An arginine flanked by leucines and alanines marks the helical face of the target site, which lies beside a loop and a short strand. The target is the RAP domain-containing protein from Emiliania huxleyi, possibly just one domain of it.

Target sequence: MQDTQVTISEFQRSVAVALAAVQHGFEEEHLEPRTGYSIDLALPSSRVAVEVDGPSHFLLPDGRGVRKPNGSTLLKRRLLAAAGWRVISVPFYEWDGFATAKERQTYLQGAVAPLLG

Starting minibinder, 68 residues: GRRGRIPLSANREFRMKVSRAEFERRARELLEFYRAVAREDGLQMLYSKEDRGDAYVLRITLEPEEEQ

The binder's first helix sets F33, Y34, V37 and D41 against the target, while its first strand contributes A10, R12 and F14. All structures and outcomes here are computed, so even the believable effects on binding remain unmeasured predictions. Every variant is made from, and compared with, the incumbent, the best design up to that point.

## A glutamate in the helix

What happens with K17T in a binder loop and F33E in the first helix? The variant ranks far worse, with no reliable pose. K17 has no steady contact to lose, but F33 rests against target R34, T35, L79, A82 and A83. Putting a charge on this largely nonpolar patch is the likelier cause.

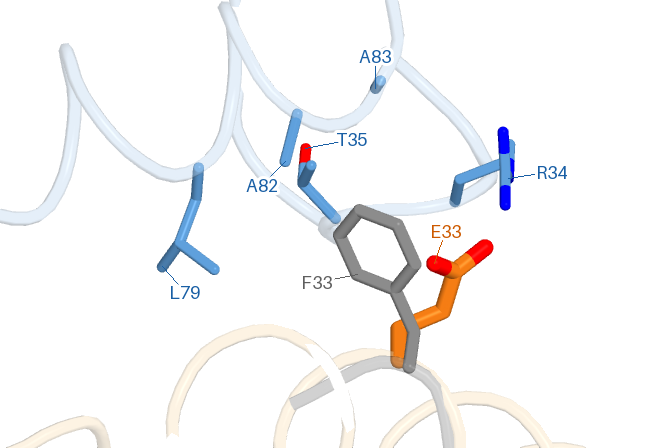
F33E, laid onto the earlier pose near target T35, L79, A82 and A83, with the old side chain gray, the new one orange and target residues blue. In every panel, a dashed line is a polar contact in that particular model; only those that persist from model to model count as bonds in the text.

## Glutamine and methionine

How do R12Q in the first strand and F33M fare? Predicted affinity decreases sharply, and the binder cannot be placed with confidence. R12 normally hydrogen-bonds to the backbone of target G36 and lies against target Y37. Glutamine is shorter and uncharged, while methionine lacks the flat ring of F33, so either could be responsible.

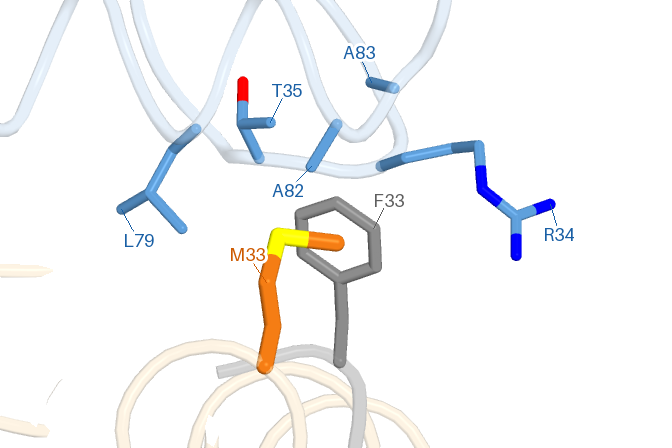
F33M beside target R34, T35, L79, A82 and A83.

## Two glutamates

What about L8E in the N-terminal loop with D41E in the helix? This pair underperforms in silico. E41 keeps the salt bridge to target R78 but loses the packing that D41 makes against it, and E8 gives up a faint contact with target G71. Charge pairing alone apparently does not preserve the fit.

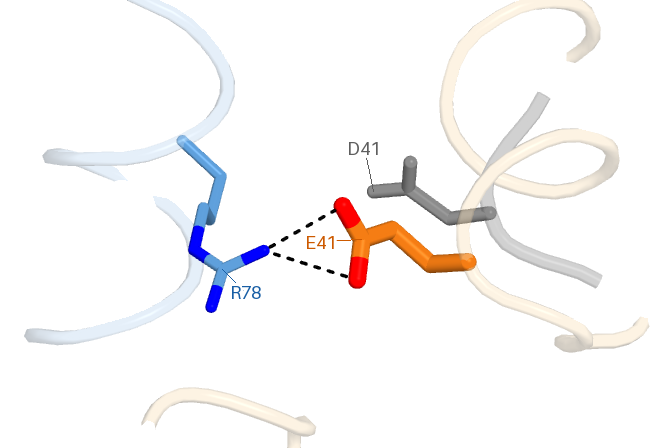
D41E beside target R78.

## Neighbours on the first strand

What comes of F14K with R15N? The variant is predicted to bind far worse and finds no dependable pose. Binder R15 has no regular partner, whereas F14 covers target G36. Glycine leaves backbone exposed for a ring to lie on, a role that lysine probably fills poorly.

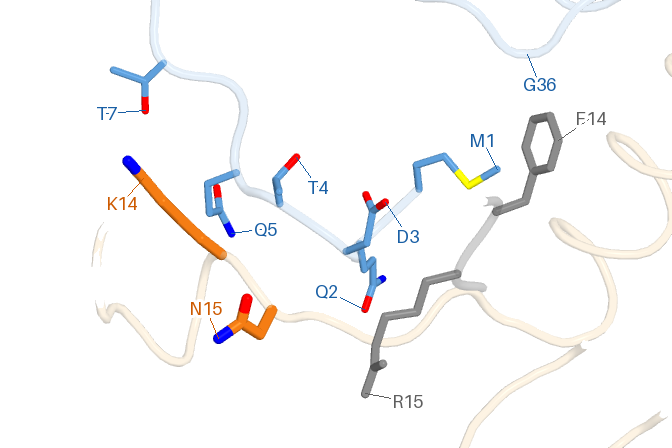
F14K and R15N, laid onto the earlier pose, with target G36 and N-terminal residues including M1 and Q2.

## Replacing two arginines

How does the binder respond to R12Y and R15E? It ranks much worse, and its placement becomes uncertain. Tyrosine could in principle lie against target Y37, but may not reproduce the hydrogen bond from R12 to the target backbone. The pair also removes two positive charges and adds a negative one, which could contribute.

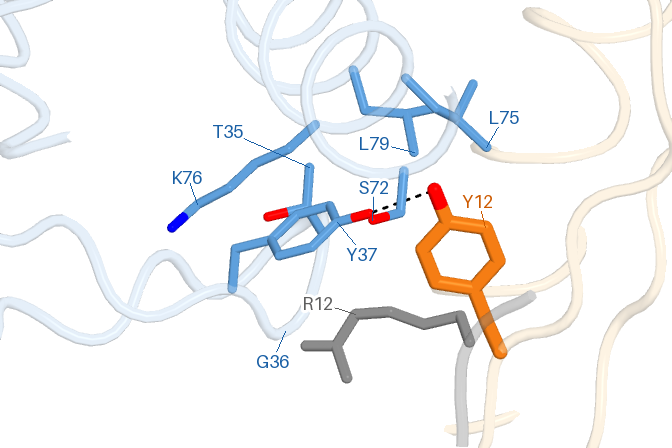
R12Y with target T35, G36, Y37 and L75 among its surroundings.

## Two loop positions

What do R3P near the N-terminus and G42E just past the helix do? Predicted affinity increases, and both mutations enter the incumbent. Neither position touches the target steadily, before or after. Instead the pose shifts, and binder I6 settles against target L59, K68 and L74. Proline may restrain the N-terminal loop, but the local contacts do not reveal which mutation helps.

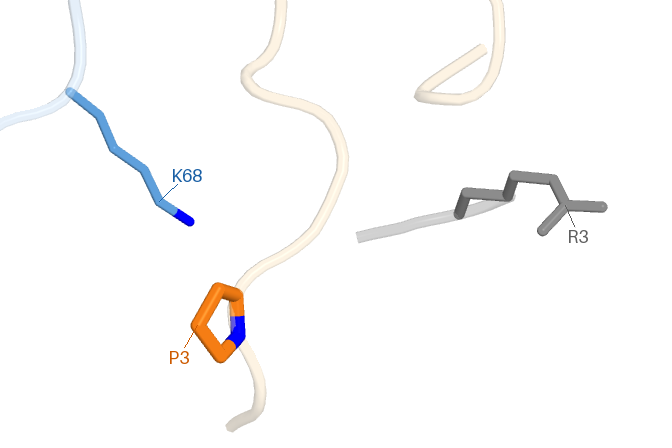
R3P near target K68, with the old binder laid onto the new pose.

## Methionine and tryptophan

Where do R12M and the helix mutation V37W leave the design? They leave it ranking far worse, without a trustworthy pose. In the incumbent, R12 hydrogen-bonds to the backbone of target T35 and G36, which a methionine side chain cannot do. V37 fits against target R78 and L79, where tryptophan may be too bulky.

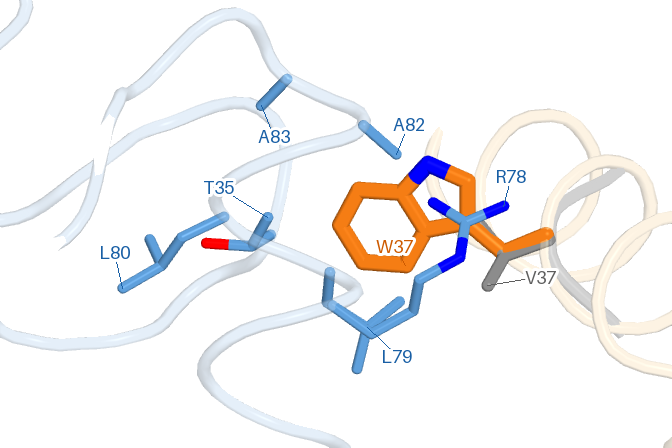
V37W, laid onto the earlier pose, near target T35, R78, L79 and A82.

## Two hydrophobic exchanges

How does L8I perform alongside F33M? The variant underperforms badly in silico, and no convincing complex emerges. Binder L8 by now nestles against target L74 and L75, and isoleucine branches closer to the backbone. F33M again removes the ring from the patch around target A82 and A83. Shape seems to matter as well as hydrophobicity.

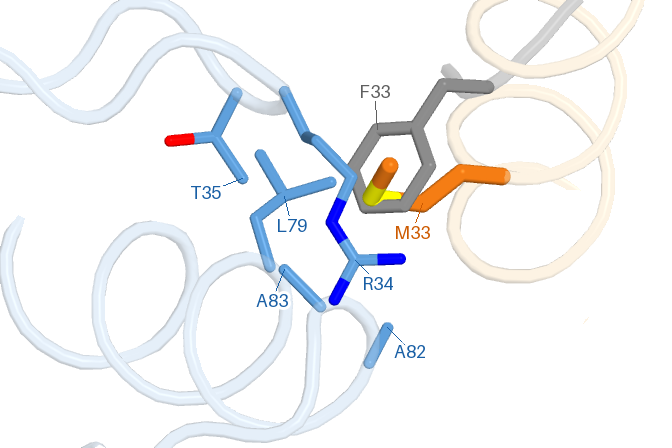
F33M against target R34, T35, L79, A82 and A83.

## Valine and arginine

What follows from I6V in the loop and F14R in the strand? Predicted affinity falls steeply, leaving the pose unresolved. Valine shortens the side chain that reaches target L59, K68 and L74. Arginine, like lysine earlier, replaces the ring over target G36 with a flexible, charged chain. Both are plausible losses.

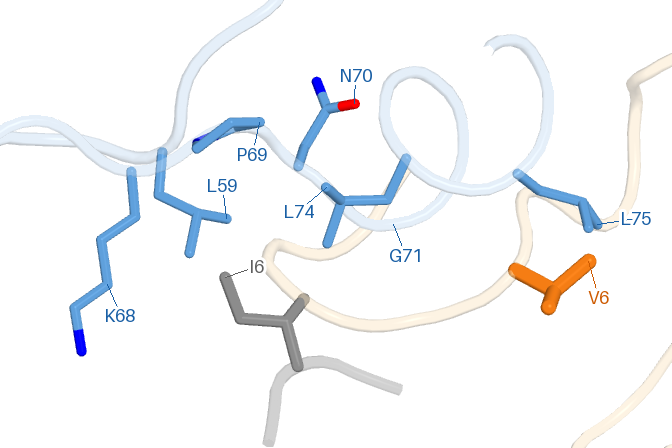
I6V, laid onto the earlier pose, near target L59, K68, N70 and L74.

## Larger aromatics

What is the effect of F33W with L62Y in the third strand? The binder is predicted to bind much worse, with no well-defined position on the target. L62 ordinarily meets target L75, and F33 spans target T35 to the helix bearing L79. Both replacements are larger and may crowd surfaces that already fit.

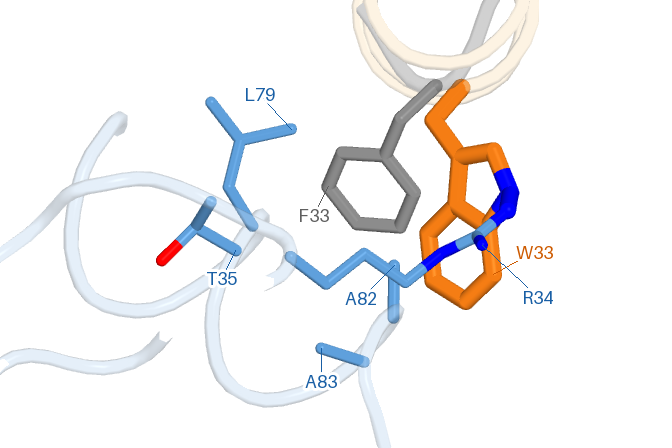
F33W beside target R34, T35, L79, A82 and A83.

## A methyl added, a hydroxyl removed

How do S9T in the loop and Y34F in the helix compare? They outperform the incumbent in silico and are carried forward. T9 brushes target G71, S72 and L75 just as serine does. F34 loses the hydrogen bond to the target T35 backbone but stays against T35 and L79.

Elsewhere, binder L8 gains contact with target R78, F14 with target T35, and L30 with target R34. Closer packing may outweigh the lost bond, though neither mutation is tested alone.

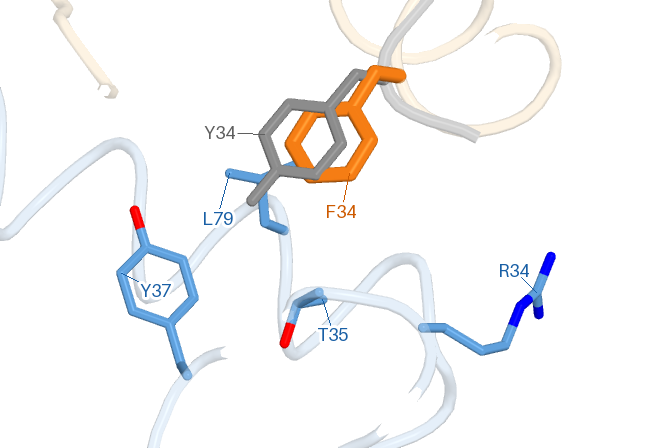
Y34F among target R34, T35, Y37 and L79.

## Trading sizes along the strand

What results from A10W and F14T? The variant ranks far worse and has no credible pose. The small A10 sits against target L75, probably with little room for tryptophan. Threonine, meanwhile, offers much less surface than F14 for covering target T35 and G36.

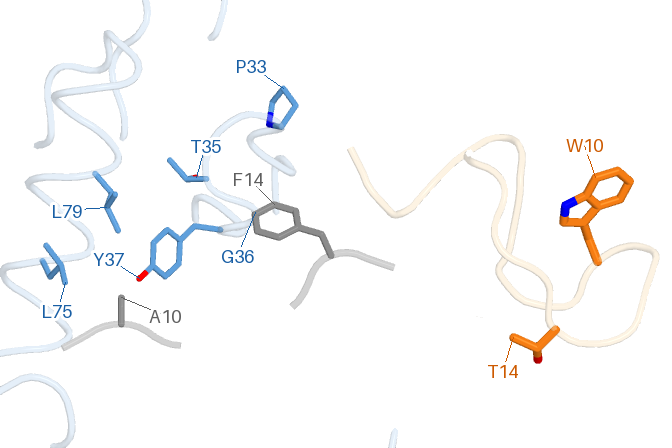
F14T and A10W, laid onto the earlier pose, near target T35, G36, Y37 and L75.

## Valine and proline

What do T9V and V37P bring? Predicted affinity decreases greatly. V9 loses the light contacts with target G71, S72 and L75, and P37 no longer holds target L79. Proline lacks the backbone hydrogen that a helix needs, so it may also distort this part of the binder.

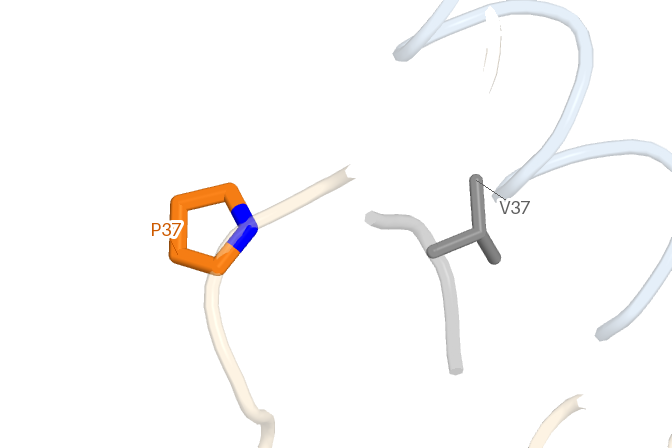
V37P, with the old binder laid onto the new pose and no target residue close enough to draw.

## Polar residues at 33 and 34

How does the design take F33D with F34Q? It underperforms by a wide margin in silico, and the model cannot settle on a pose. Both binder rings pack against target T35 and L79, with F33 also reaching A82 and A83. Polar replacements would cover less of this surface and be costly to bury.

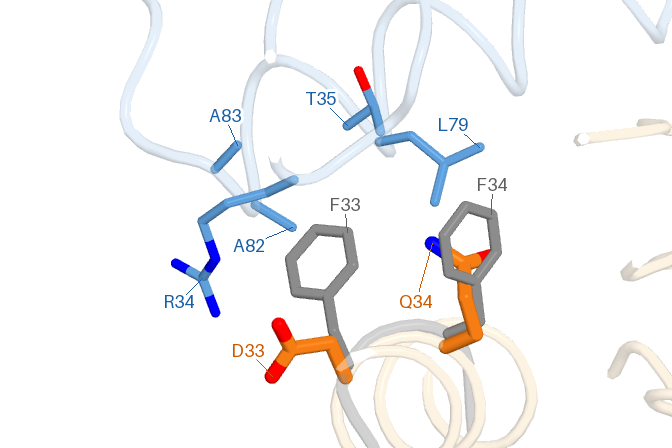
F33D and F34Q, laid onto the earlier pose, near target T35, L79, A82 and A83.

## Branched residues in the helix

What about the helix mutations L30V and F34I? This variant is predicted to bind far worse. V30 only grazes target P33, R34 and T35, and I34 keeps target L79 but loses T35. The pose shifts, taking binder I6 off target L59 and K68, and L8 off target L74. New contacts with target R78, including a salt bridge from binder E40, apparently do not compensate.

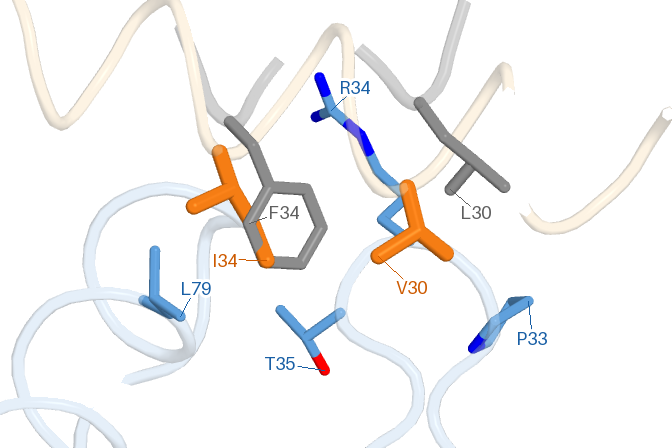
F34I and L30V near target P33, R34, T35 and L79.

## Valine and methionine

How does I6V fare when paired with F34M? It ranks far worse. M34, like isoleucine, holds target L79 but not T35, suggesting that a ring is needed to span both. In a shifted pose, V6 leaves target L59, K68 and N70 and lies on L74, L75 and R78, the very contacts that binder L8 loses. Binder P7, V37 and E40 gain contacts without making up the difference.

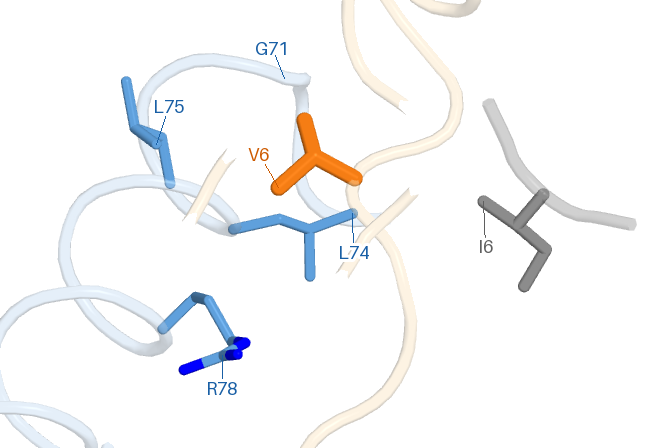
I6V near target G71, L74, L75 and R78, with the old binder laid onto the new pose.

## Arginine and tyrosine

What happens with P7R in the loop and F33Y? Predicted affinity drops heavily, and no firm pose is found. P7 only skims target G71, but its rigidity may position binder I6 and L8. Tyrosine adds a hydroxyl to the ring facing target L79, A82 and A83, where it may lack room or a partner.

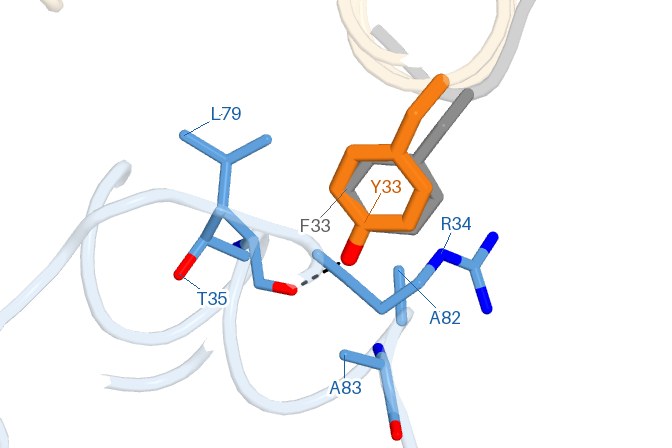
F33Y beside target R34, T35, L79, A82 and A83.

## Glycine and phenylalanine

What is the result of A10G with L30F? The variant ranks much worse. F30 extends its contact from target R34 to T35 and G36, and binder V37 and E40 engage target R78. However, G10 scarcely reaches target L75, and binder L43 loses that leucine too. Uncovering L75, or loosening the strand with glycine, may cost more than the gains return.

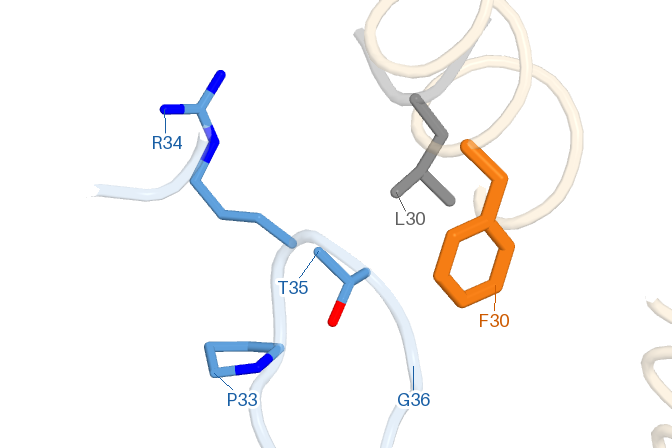
L30F beside target P33, R34, T35 and G36.

## Arginine and asparagine

How do L30R and D41N, both in the helix, turn out? The variant is predicted to bind better and becomes the incumbent. R30 trades packing on target R34 for a hydrogen bond to the target P33 backbone. N41 replaces the salt bridge and packing at target R78 with a hydrogen bond, while binder L8 loses its R78 contact. Well-placed hydrogen bonds may suit these edges, but the credit cannot be divided.

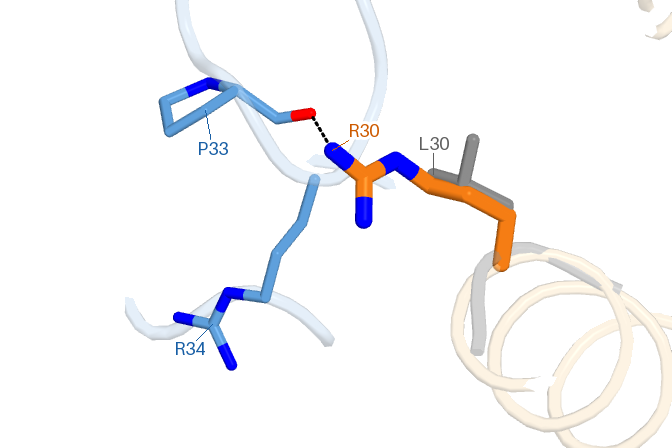
L30R beside target P33 and R34.

## What the target wants

The best design overall carries R3P, S9T, L30R, Y34F, D41N and G42E. It ranks far better than the start, with a confidently predicted interface.

Final sequence: GRPGRIPLTANREFRMKVSRAEFERRARERLEFFRAVARENELQMLYSKEDRGDAYVLRITLEPEEEQ

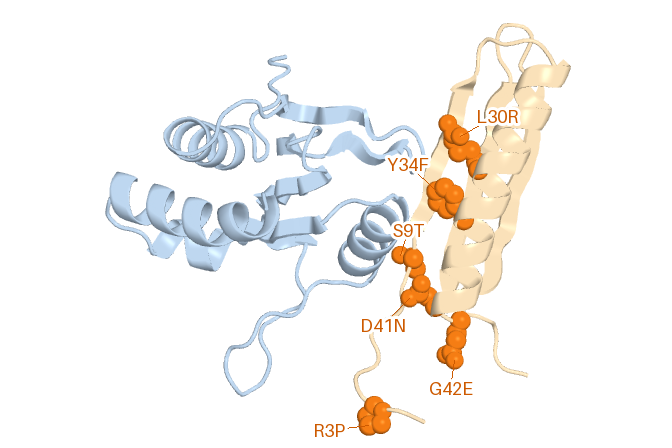
The final complex, with the target pale blue, the binder pale orange and side chains that differ from the start as orange spheres.

Because mutations come in pairs, each preference is an inference. The predictions favor phenylalanine at binder positions 33 and 34, together covering target T35, L79, A82 and A83, with a compact V37 on L79. Every variant replacing F33 loses its pose, even with another aromatic. Along the strand, they favor R12 bonding to the backbone of target T35 and G36, with F14 lying over the same residues.

Target L75 is best surrounded by aliphatic side chains from binder L8, A10, L43 and L62, while I6 reaches target L59, K68, N70 and L74. At the edges, the favored pairing is R30 bonding to the target P33 backbone and N41 to target R78, where a salt bridge appears optional.

The predictions argue against charged or polar replacements for the rings, extra bulk at binder positions 10, 37 and 62, a shorter side chain at 6, glycine at 10, and proline within the helix.